Researcher: How does a small protein grip a helical surface where greasy methionines and aromatic rings lie among charged side chains? That is the problem posed by this site on the viral A-type inclusion protein from Sinomicrobium.

The target sequence, possibly a single domain, is: MRYLRLSTLWFTICIALTACNDKPSPETKEYNKLFDEVIAVHDEVMPEMGKLNTLAEALKKQNDTTRNYQGILDSLQLSHKAMMDWMKDFSEKFPYGEFDPKNSEPEELQAKIEILKEEKTEVYEMRDLMQESIAKAEKQLDLR

The starting minibinder is: SERRDRYLRMAEEAYREAEASPGTNPGILRLLRTGVRAARKSDDEEFVREIAEIFEKQLASAQ

Backbone model:
Amino acid sequence: MRYLRLSTLWFTICIALTACNDKPSPETKEYNKLFDEVIAVHDEVMPEMGKLNTLAEALKKQNDTTRNYQGILDSLQLSHKAMMDWMKDFSEKFPYGEFDPKNSEPEELQAKIEILKEEKTEVYEMRDLMQESIAKAEKQLDLR
Amino acid sequence: SERRDRYLRMAEEAYREAEASPGTNPGILRLLRTGVRAARKSDDEEFVREIAEIFEKQLASAQ
């Protein structure tokens, strides 16, 4: 059984050697992927924030009292608030320079991954609200 | 307005400080840059103030 004991020793040595790997852990990779995706969604729609106000002002000048008109105006306002609320919430949970996933406690990294999964849902909902609000306003104003 | 310009400078300083800080996440730098660019294009003092206050809080939290 000498070879079985040597095989066990080899497995133990290999496990110890892989513990010195410089590559990011799977958890660090997941953190970075989620973080980058959330920021990419924000970057996609943040440039359109000025358009929300421009469209709202143009709709007000139409002086339309229909329920559809009021709903479009409300959705533009909600889109602005949704972006600002998202930025406030995200900035509180992920301050710049505070957290490094490579040099973090495993439990803290996992907790932040779960927060990022929630942030991903919320940022996509915010994007969808904004893009839909803009599309409805542009259609109402015949700007397509 | 002088107030809007002051708020813009606050947001710009937060971006500059994050850019100079070692280890700042590149995604955070993009978020700050995108916010500054949006604020610079805007004549809406309230919007520029909102951006600046969020970024100022980010800066204070990093200390």

Modeller: Every structure and change in binding here is a computed prediction, not a measurement.

Researcher: Binder Glu50, in helix 3, hydrogen-bonds to target His80 and rests against Met84. Is Glu50→Lys predicted to compromise binding relative to the start?

Modeller: Yes, severely. The model finds no convincing bound arrangement. Reversing the charge probably spoils the pairing with target His80.

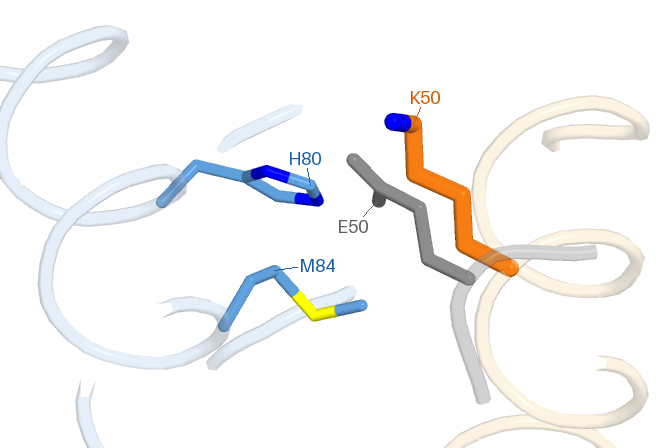
Glu50→Lys near target His80 and Met84, with the old side chain gray, the new one orange and target residues blue. Here and below, any dashes link polar atoms that lie close in one sampled model; some don't hold up in repeat predictions, and the text doesn't count them.

Researcher: Binder Phe47 touches target Met46, Met49, His80 and Met84; Ile54 touches target Met87 and Lys88; Lys57 salt-bridges target Glu92; and Ala62 meets target Tyr96. What would you expect from Phe47→Trp, Ile54→Val, Lys57→Glu and Ala62→Leu together?

Modeller: Expect much weaker binding, with no reliable placement. Crowding at binder position 47 or repulsion from target Glu92 could contribute, but the effects cannot be separated.

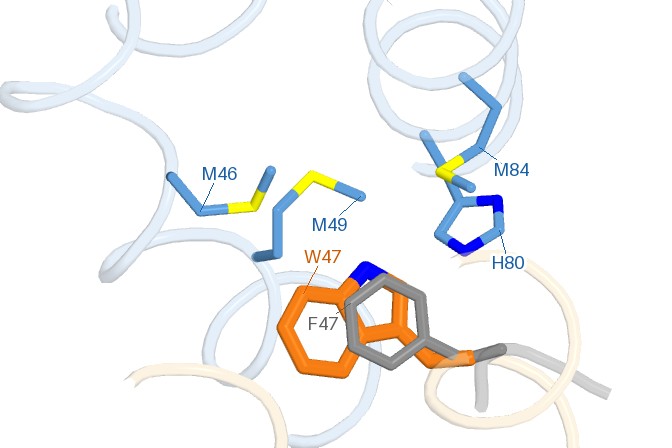
Phe47→Trp beside target Met46, Met49, His80 and Met84.

Researcher: Binder Ile51, in helix 3, sits against target Met46, Met84 and Met87. Will the modelled grip be less tight after Ile51→Phe?

Modeller: Yes, far less tight in the prediction. The ring keeps target Met46 and Met87 but loses Met84, suggesting that a branched side chain fits these methionines better.

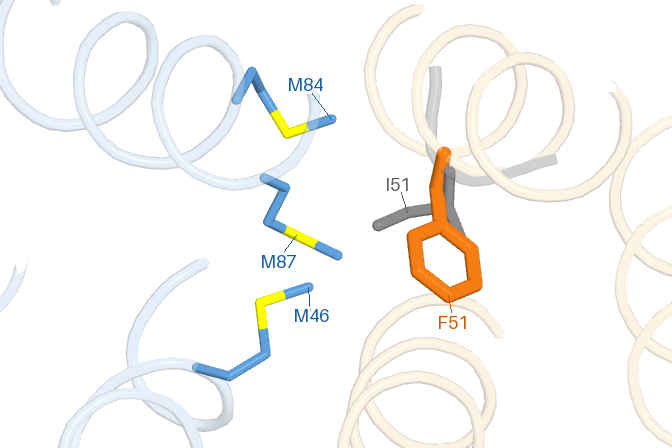
Ile51→Phe among target Met46, Met84 and Met87.

Researcher: One turn along, binder Ile54 contacts target Met87 and Lys88. Would Ile54→Phe be expected to bind less well?

Modeller: Yes, much less well. The ring touches target Met87 and Ser91, while binder Ile51 and Phe55 lose Met87, and binder Lys57 approaches the similarly charged target Lys88. The added bulk seems to disturb helix 3.

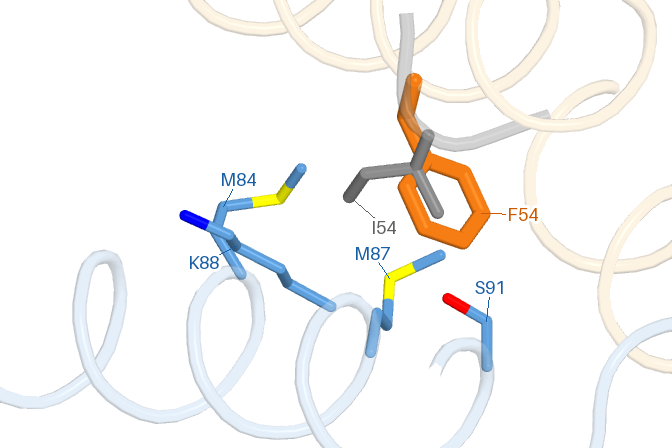
Ile54→Phe with target Met84, Met87, Lys88 and Ser91.

Researcher: Binder Ala18 touches target Tyr96, Arg30 salt-bridges target Asp43, Glu50 bonds to target His80, and Gln58 hydrogen-bonds to target Ser91 and the Phe94 backbone. Do Ala18→Leu, Arg30→Lys, Glu50→Phe and Gln58→Lys compromise predicted binding?

Modeller: Yes, greatly, and no dependable complex emerges. Altering several polar contacts at once may be responsible.

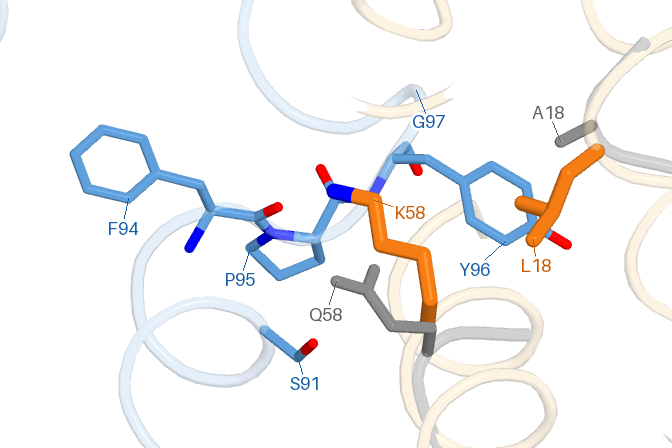
Gln58→Lys and Ala18→Leu, overlaid on the earlier pose, near target Ser91, Phe94 and Tyr96.

Researcher: In helix 2, binder Ile28 lies against target Phe35 and Tyr96. What would you expect from Ile28→Met?

Modeller: Expect stronger binding, probably. Methionine keeps both contacts and adds target Phe90, presumably because its longer, flexible chain reaches further among the rings. This design becomes the current lead.

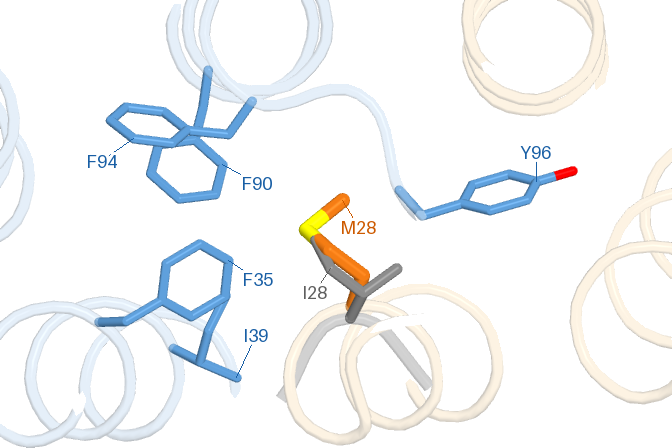
Ile28→Met among target Phe35, Phe90, Phe94 and Tyr96.

Researcher: Binder Ile54 still touches target Met87 and Lys88. Will the target be held less tightly in the model after Ile54→Glu?

Modeller: Yes, the predicted loss is large. Glutamate keeps both neighbours, though binder Gln58 loses target Tyr96. The contacts explain little; placing a charge against methionine may be costly.

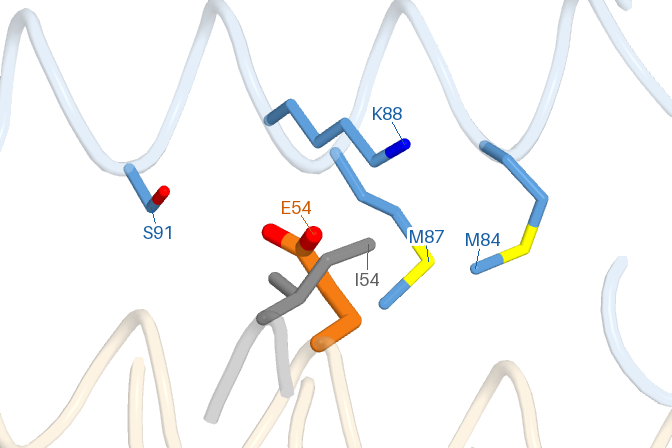
Ile54→Glu beside target Met87 and Lys88.

Researcher: Binder Phe47 nestles among target Met46, Met49, His80 and Met84. Would Phe47→Glu be predicted to bind less well than the current lead?

Modeller: Yes, far less well, with no trustworthy docking. A carboxylate probably cannot recover the cost of shedding water in this mostly nonpolar patch.

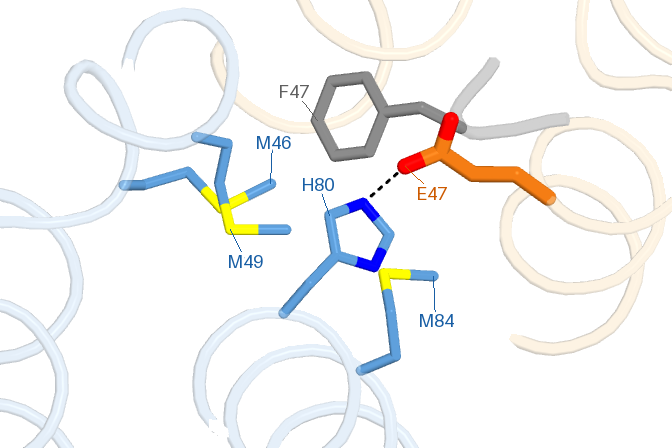
Phe47→Glu with target Met46, Met49, His80 and Met84.

Researcher: Binder loop residue Asp44 grazes target Asn53, Phe47 and Glu50 share target His80 and Met84, and Gln58 bonds to target Ser91. Do Asp44→Pro, Phe47→Glu, Glu50→Asp and Gln58→Leu compromise modelled binding?

Modeller: Yes, heavily, leaving the binder's position uncertain. Phe47→Glu is damaging alone and may suffice, so this says little about the other substitutions.

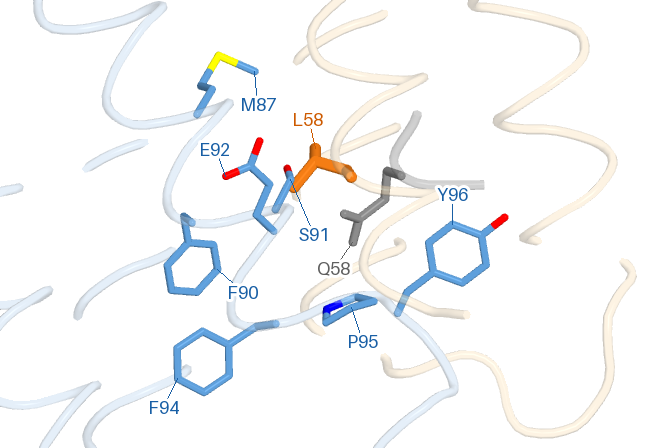
Gln58→Leu, overlaid on the earlier pose, near target Ser91, Phe94, Pro95 and Tyr96.

Researcher: Near the binder's end, Ala62 touches target Tyr96. What would you expect from Ala62→Phe?

Modeller: Expect weaker binding, likely. The ring keeps target Tyr96 and adds Gly97, but binder Ile54 loses target Met87. Bulk at the tip may shift the helix.

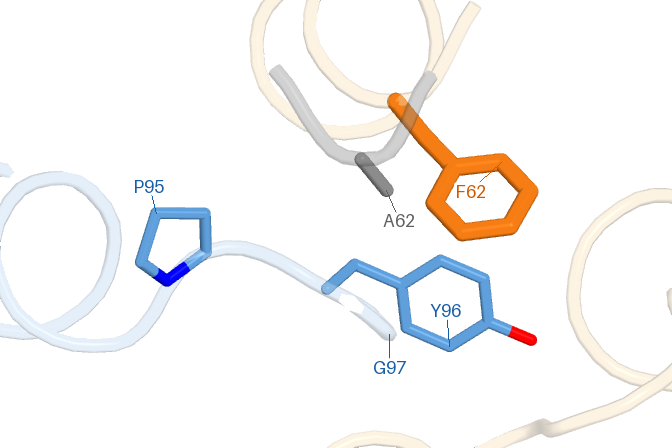
Ala62→Phe beside target Pro95, Tyr96 and Gly97.

Researcher: Binder Gly27, in helix 2, scarcely reaches target Phe35 and Ile39. Will predicted binding be less tight after Gly27→Phe?

Modeller: No, it is predicted to be tighter. The ring lies across target Asn32, Phe35 and Asp36, plausibly covering surface that glycine leaves bare. Binder Asn25 also gains a backbone hydrogen bond with target Tyr96, although binder Ile51 loses target Met46. Phe27 joins Met28 in the current lead.

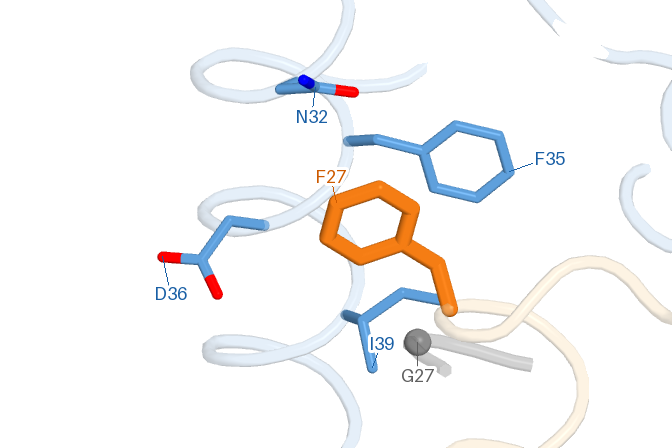
Gly27→Phe against target Asn32, Phe35, Asp36 and Ile39.

Researcher: With that ring on target Asn32, Phe35 and Asp36, would Phe27→Asp be expected to bind less well?

Modeller: Yes, much less well, and the model cannot place it with confidence. Aspartate removes the nonpolar cover and probably repels target Asp36.

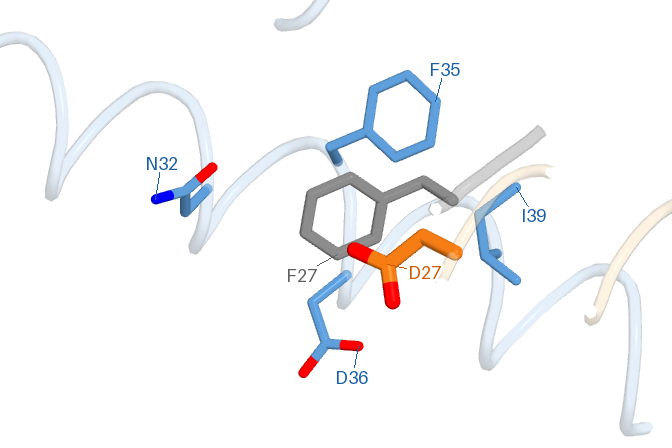
Phe27→Asp near target Asn32, Phe35, Asp36 and Ile39.

Researcher: Binder Glu50 still bonds to target His80 and touches Met84. Does Glu50→Pro compromise computed binding?

Modeller: Yes, it does. Proline keeps target Met84 but loses the hydrogen bond, and binder Phe47 also loses target His80. The missing bond and proline's tendency to distort helices may both matter.

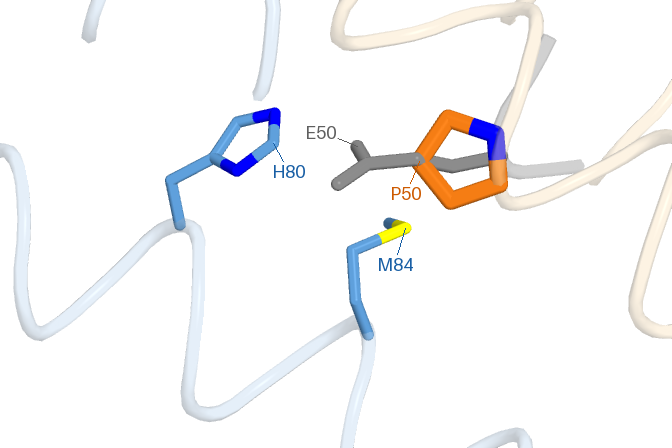
Glu50→Pro beside target His80 and Met84.

Researcher: Binder Asn25 and Leu59 contact target Tyr96, Arg30 salt-bridges target Asp36 and Asp43, and Ile54 touches target Lys88. What would you expect from Asn25→Ile, Arg30→Leu, Ile54→Tyr and Leu59→Thr?

Modeller: Expect far weaker binding, without a credible bound structure. Leucine cannot form salt bridges, and tyrosine recalls the unfavourable Ile54→Phe, but neither cause is isolated.

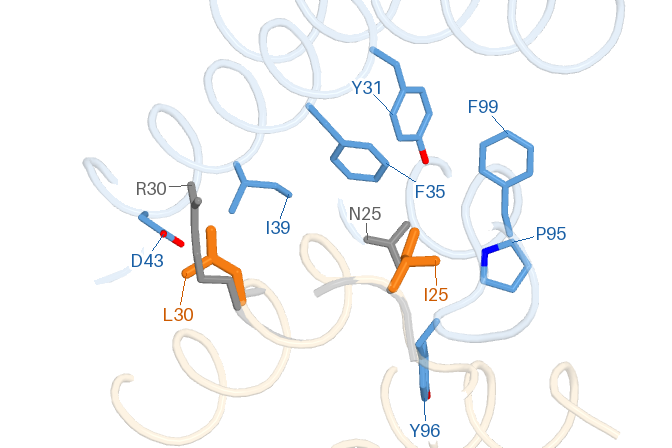
Arg30→Leu and Asn25→Ile, overlaid on the earlier pose, near target Phe35, Ile39, Asp43 and Tyr96.

Researcher: Binder Phe47 retains target Met46, Met49, His80 and Met84. Will the modelled hold be less tight after Phe47→Leu?

Modeller: No, about equally tight by prediction. Leucine keeps only target Met49 and His80, while binder Ile51 trades target Met84 and Met87 for Met46. Nonpolar character seems to matter more here than aromaticity. The current lead keeps Phe47.

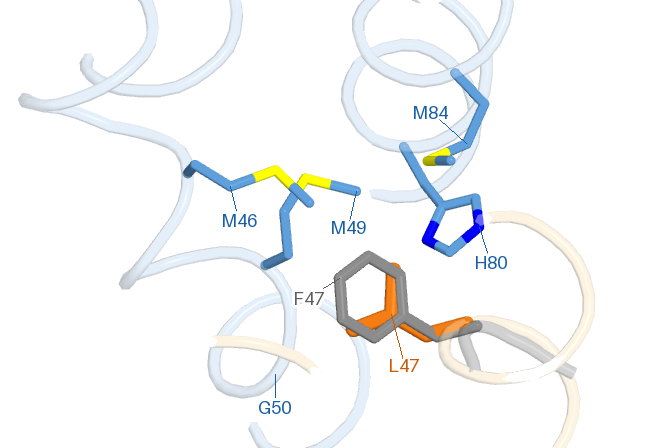
Phe47→Leu among target Met46, Met49, His80 and Met84.

Researcher: Binder Ala18, in helix 1, and loop residue Thr24 touch target Tyr96. Binder Gly35 has no steady partner, and Asp44 brushes target Asn53. Would a design with Ala18→Ile, Thr24→Gly, Gly35→Ala and Asp44→Asn be predicted to bind less well?

Modeller: No, it is predicted to bind better, and all four substitutions enter the current lead. Binder Ile18 rests on target Tyr96 and hydrogen-bonds to it through the backbone, while binder Ser21 and Leu29 also gain contact with it. Gly24, Ala35 and Asn44 only skim the target. Closer enclosure of the tyrosine may explain the gain, but no single substitution can take the credit.

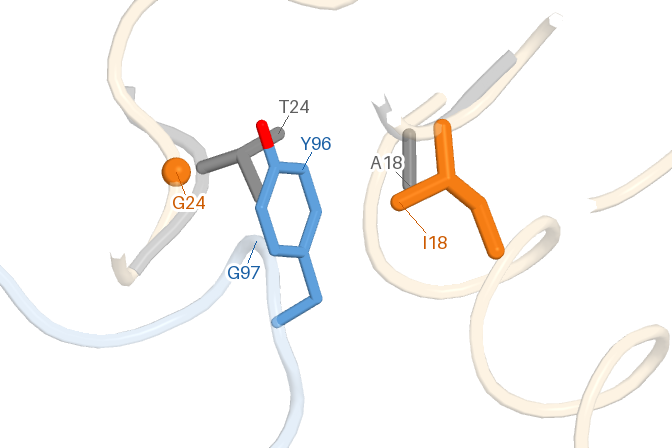
Ala18→Ile and Thr24→Gly near target Tyr96 and Gly97.

Researcher: Binder Ile18 holds target Tyr96; Met28 contacts target Phe35, Phe90, Ser91, Phe94 and Tyr96; Glu50 bonds to target His80; and Gln58 bonds to the target backbone at Ser91 and Tyr96. Do Ile18→Met, Met28→Phe, Glu50→Leu and Gln58→Gly compromise predicted binding?

Modeller: Yes, sharply. Binder Met18 preserves its contacts, but Phe28 loses target Ser91 and Phe94, and hydrogen bonds from binder positions 21, 25, 50 and 58 disappear. The damage is plausibly shared.

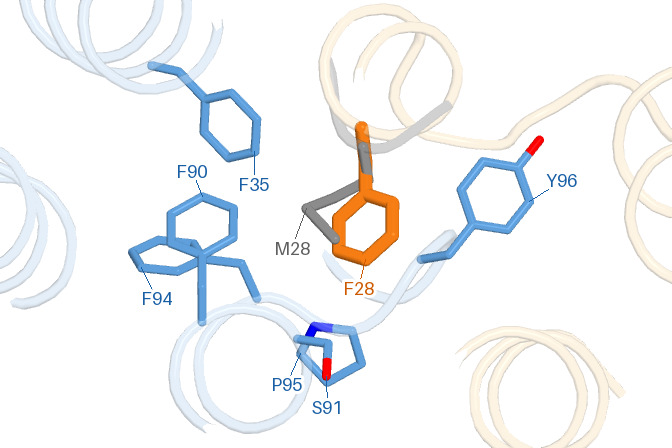
Met28→Phe among target Phe35, Phe90, Ser91, Phe94 and Tyr96.

Researcher: Binder Asn25 touches target Phe35 and Tyr96; Leu31 meets target Ile39, His42, Trp86 and Phe90; Thr34 touches target His42 and Met46 and bonds to Asp43; and Asn44 grazes target Asn53 and His80. What would you expect from Asn25→Phe, Leu31→Ala, Thr34→Phe and Asn44→Tyr?

Modeller: Expect much weaker binding. Binder Ala31 keeps only target Ile39, Phe34 loses the hydrogen bond, and Phe25 exchanges target Tyr96 for Tyr31. Binder Tyr44 settles against target Asn53 and His80, apparently too little to offset those losses.

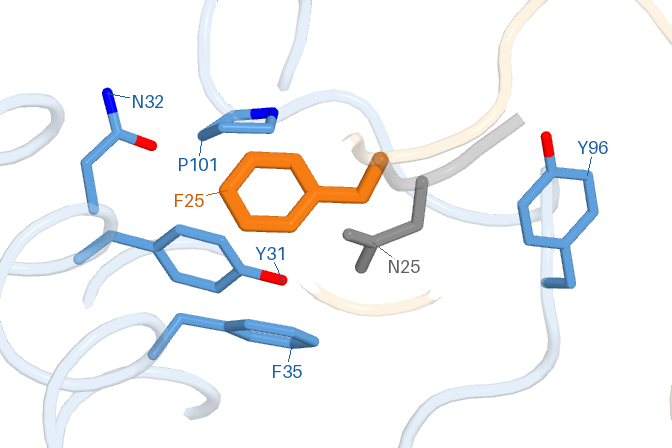
Asn25→Phe near target Tyr31, Phe35 and Tyr96.

Researcher: Binder Asn25 bonds to the target Tyr96 backbone, the binder's own Asp43 brushes target Asn53, Glu50 bonds to target His80, and Ile54 touches target Met87. Will computed binding be less tight after Asn25→Val, Asp43→Pro, Glu50→Lys and Ile54→Asp?

Modeller: Yes, the predicted drop is large, and no clear complex forms. Glu50→Lys is harmful alone and Ile54→Asp resembles Ile54→Glu, so both are suspects.

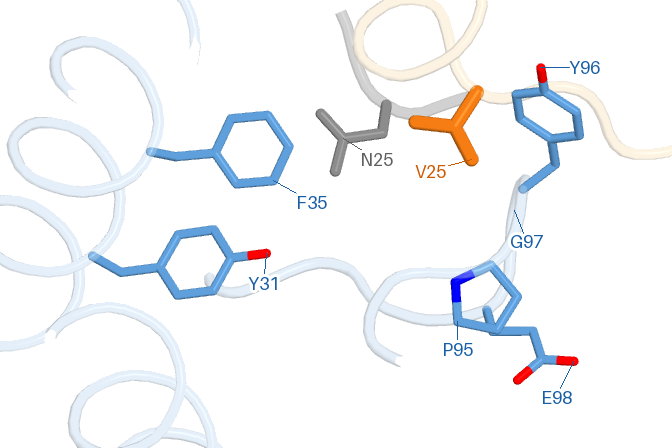
Asn25→Val near target Tyr31, Phe35 and Tyr96.

Researcher: Which design comes out best overall?

Modeller: The one carrying Ala18→Ile, Thr24→Gly, Gly27→Phe, Ile28→Met, Gly35→Ala and Asp44→Asn. It is predicted to bind far better than the start, with a confidently modelled interface.

Its sequence is: SERRDRYLRMAEEAYREIEASPGGNPFMLRLLRTAVRAARKSDNEEFVREIAEIFEKQLASAQ

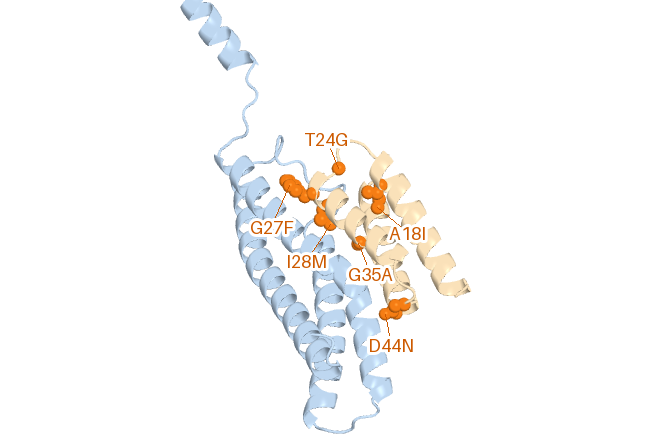
The final complex, with the target pale blue, the binder pale orange and side chains that differ from the start as orange spheres.

Researcher: What does this target want from a binder?

Modeller: The predictions favour nonpolar cover from binder helix 2: a ring at position 27 over target Phe35, and a flexible methionine at 28 reaching target Phe90. The best design also keeps binder Leu31 against target Trp86, pairs binder Arg30 and Thr34 with target Asp43, and surrounds target Tyr96 with binder Ile18, Ser21, Asn25, Leu29 and Gln58, though none of these is tested alone.

On binder helix 3, they favour phenylalanine or leucine at 47, isoleucines at 51 and 54 against the target's methionines, glutamate at 50 for target His80, and a small residue at 62. They argue against acids at binder positions 27, 47 and 54, lysine or proline at 50, and phenylalanine at 51, 54 or 62. Added bulk appears to help where target surface lies uncovered, and to hurt where the binder already fits.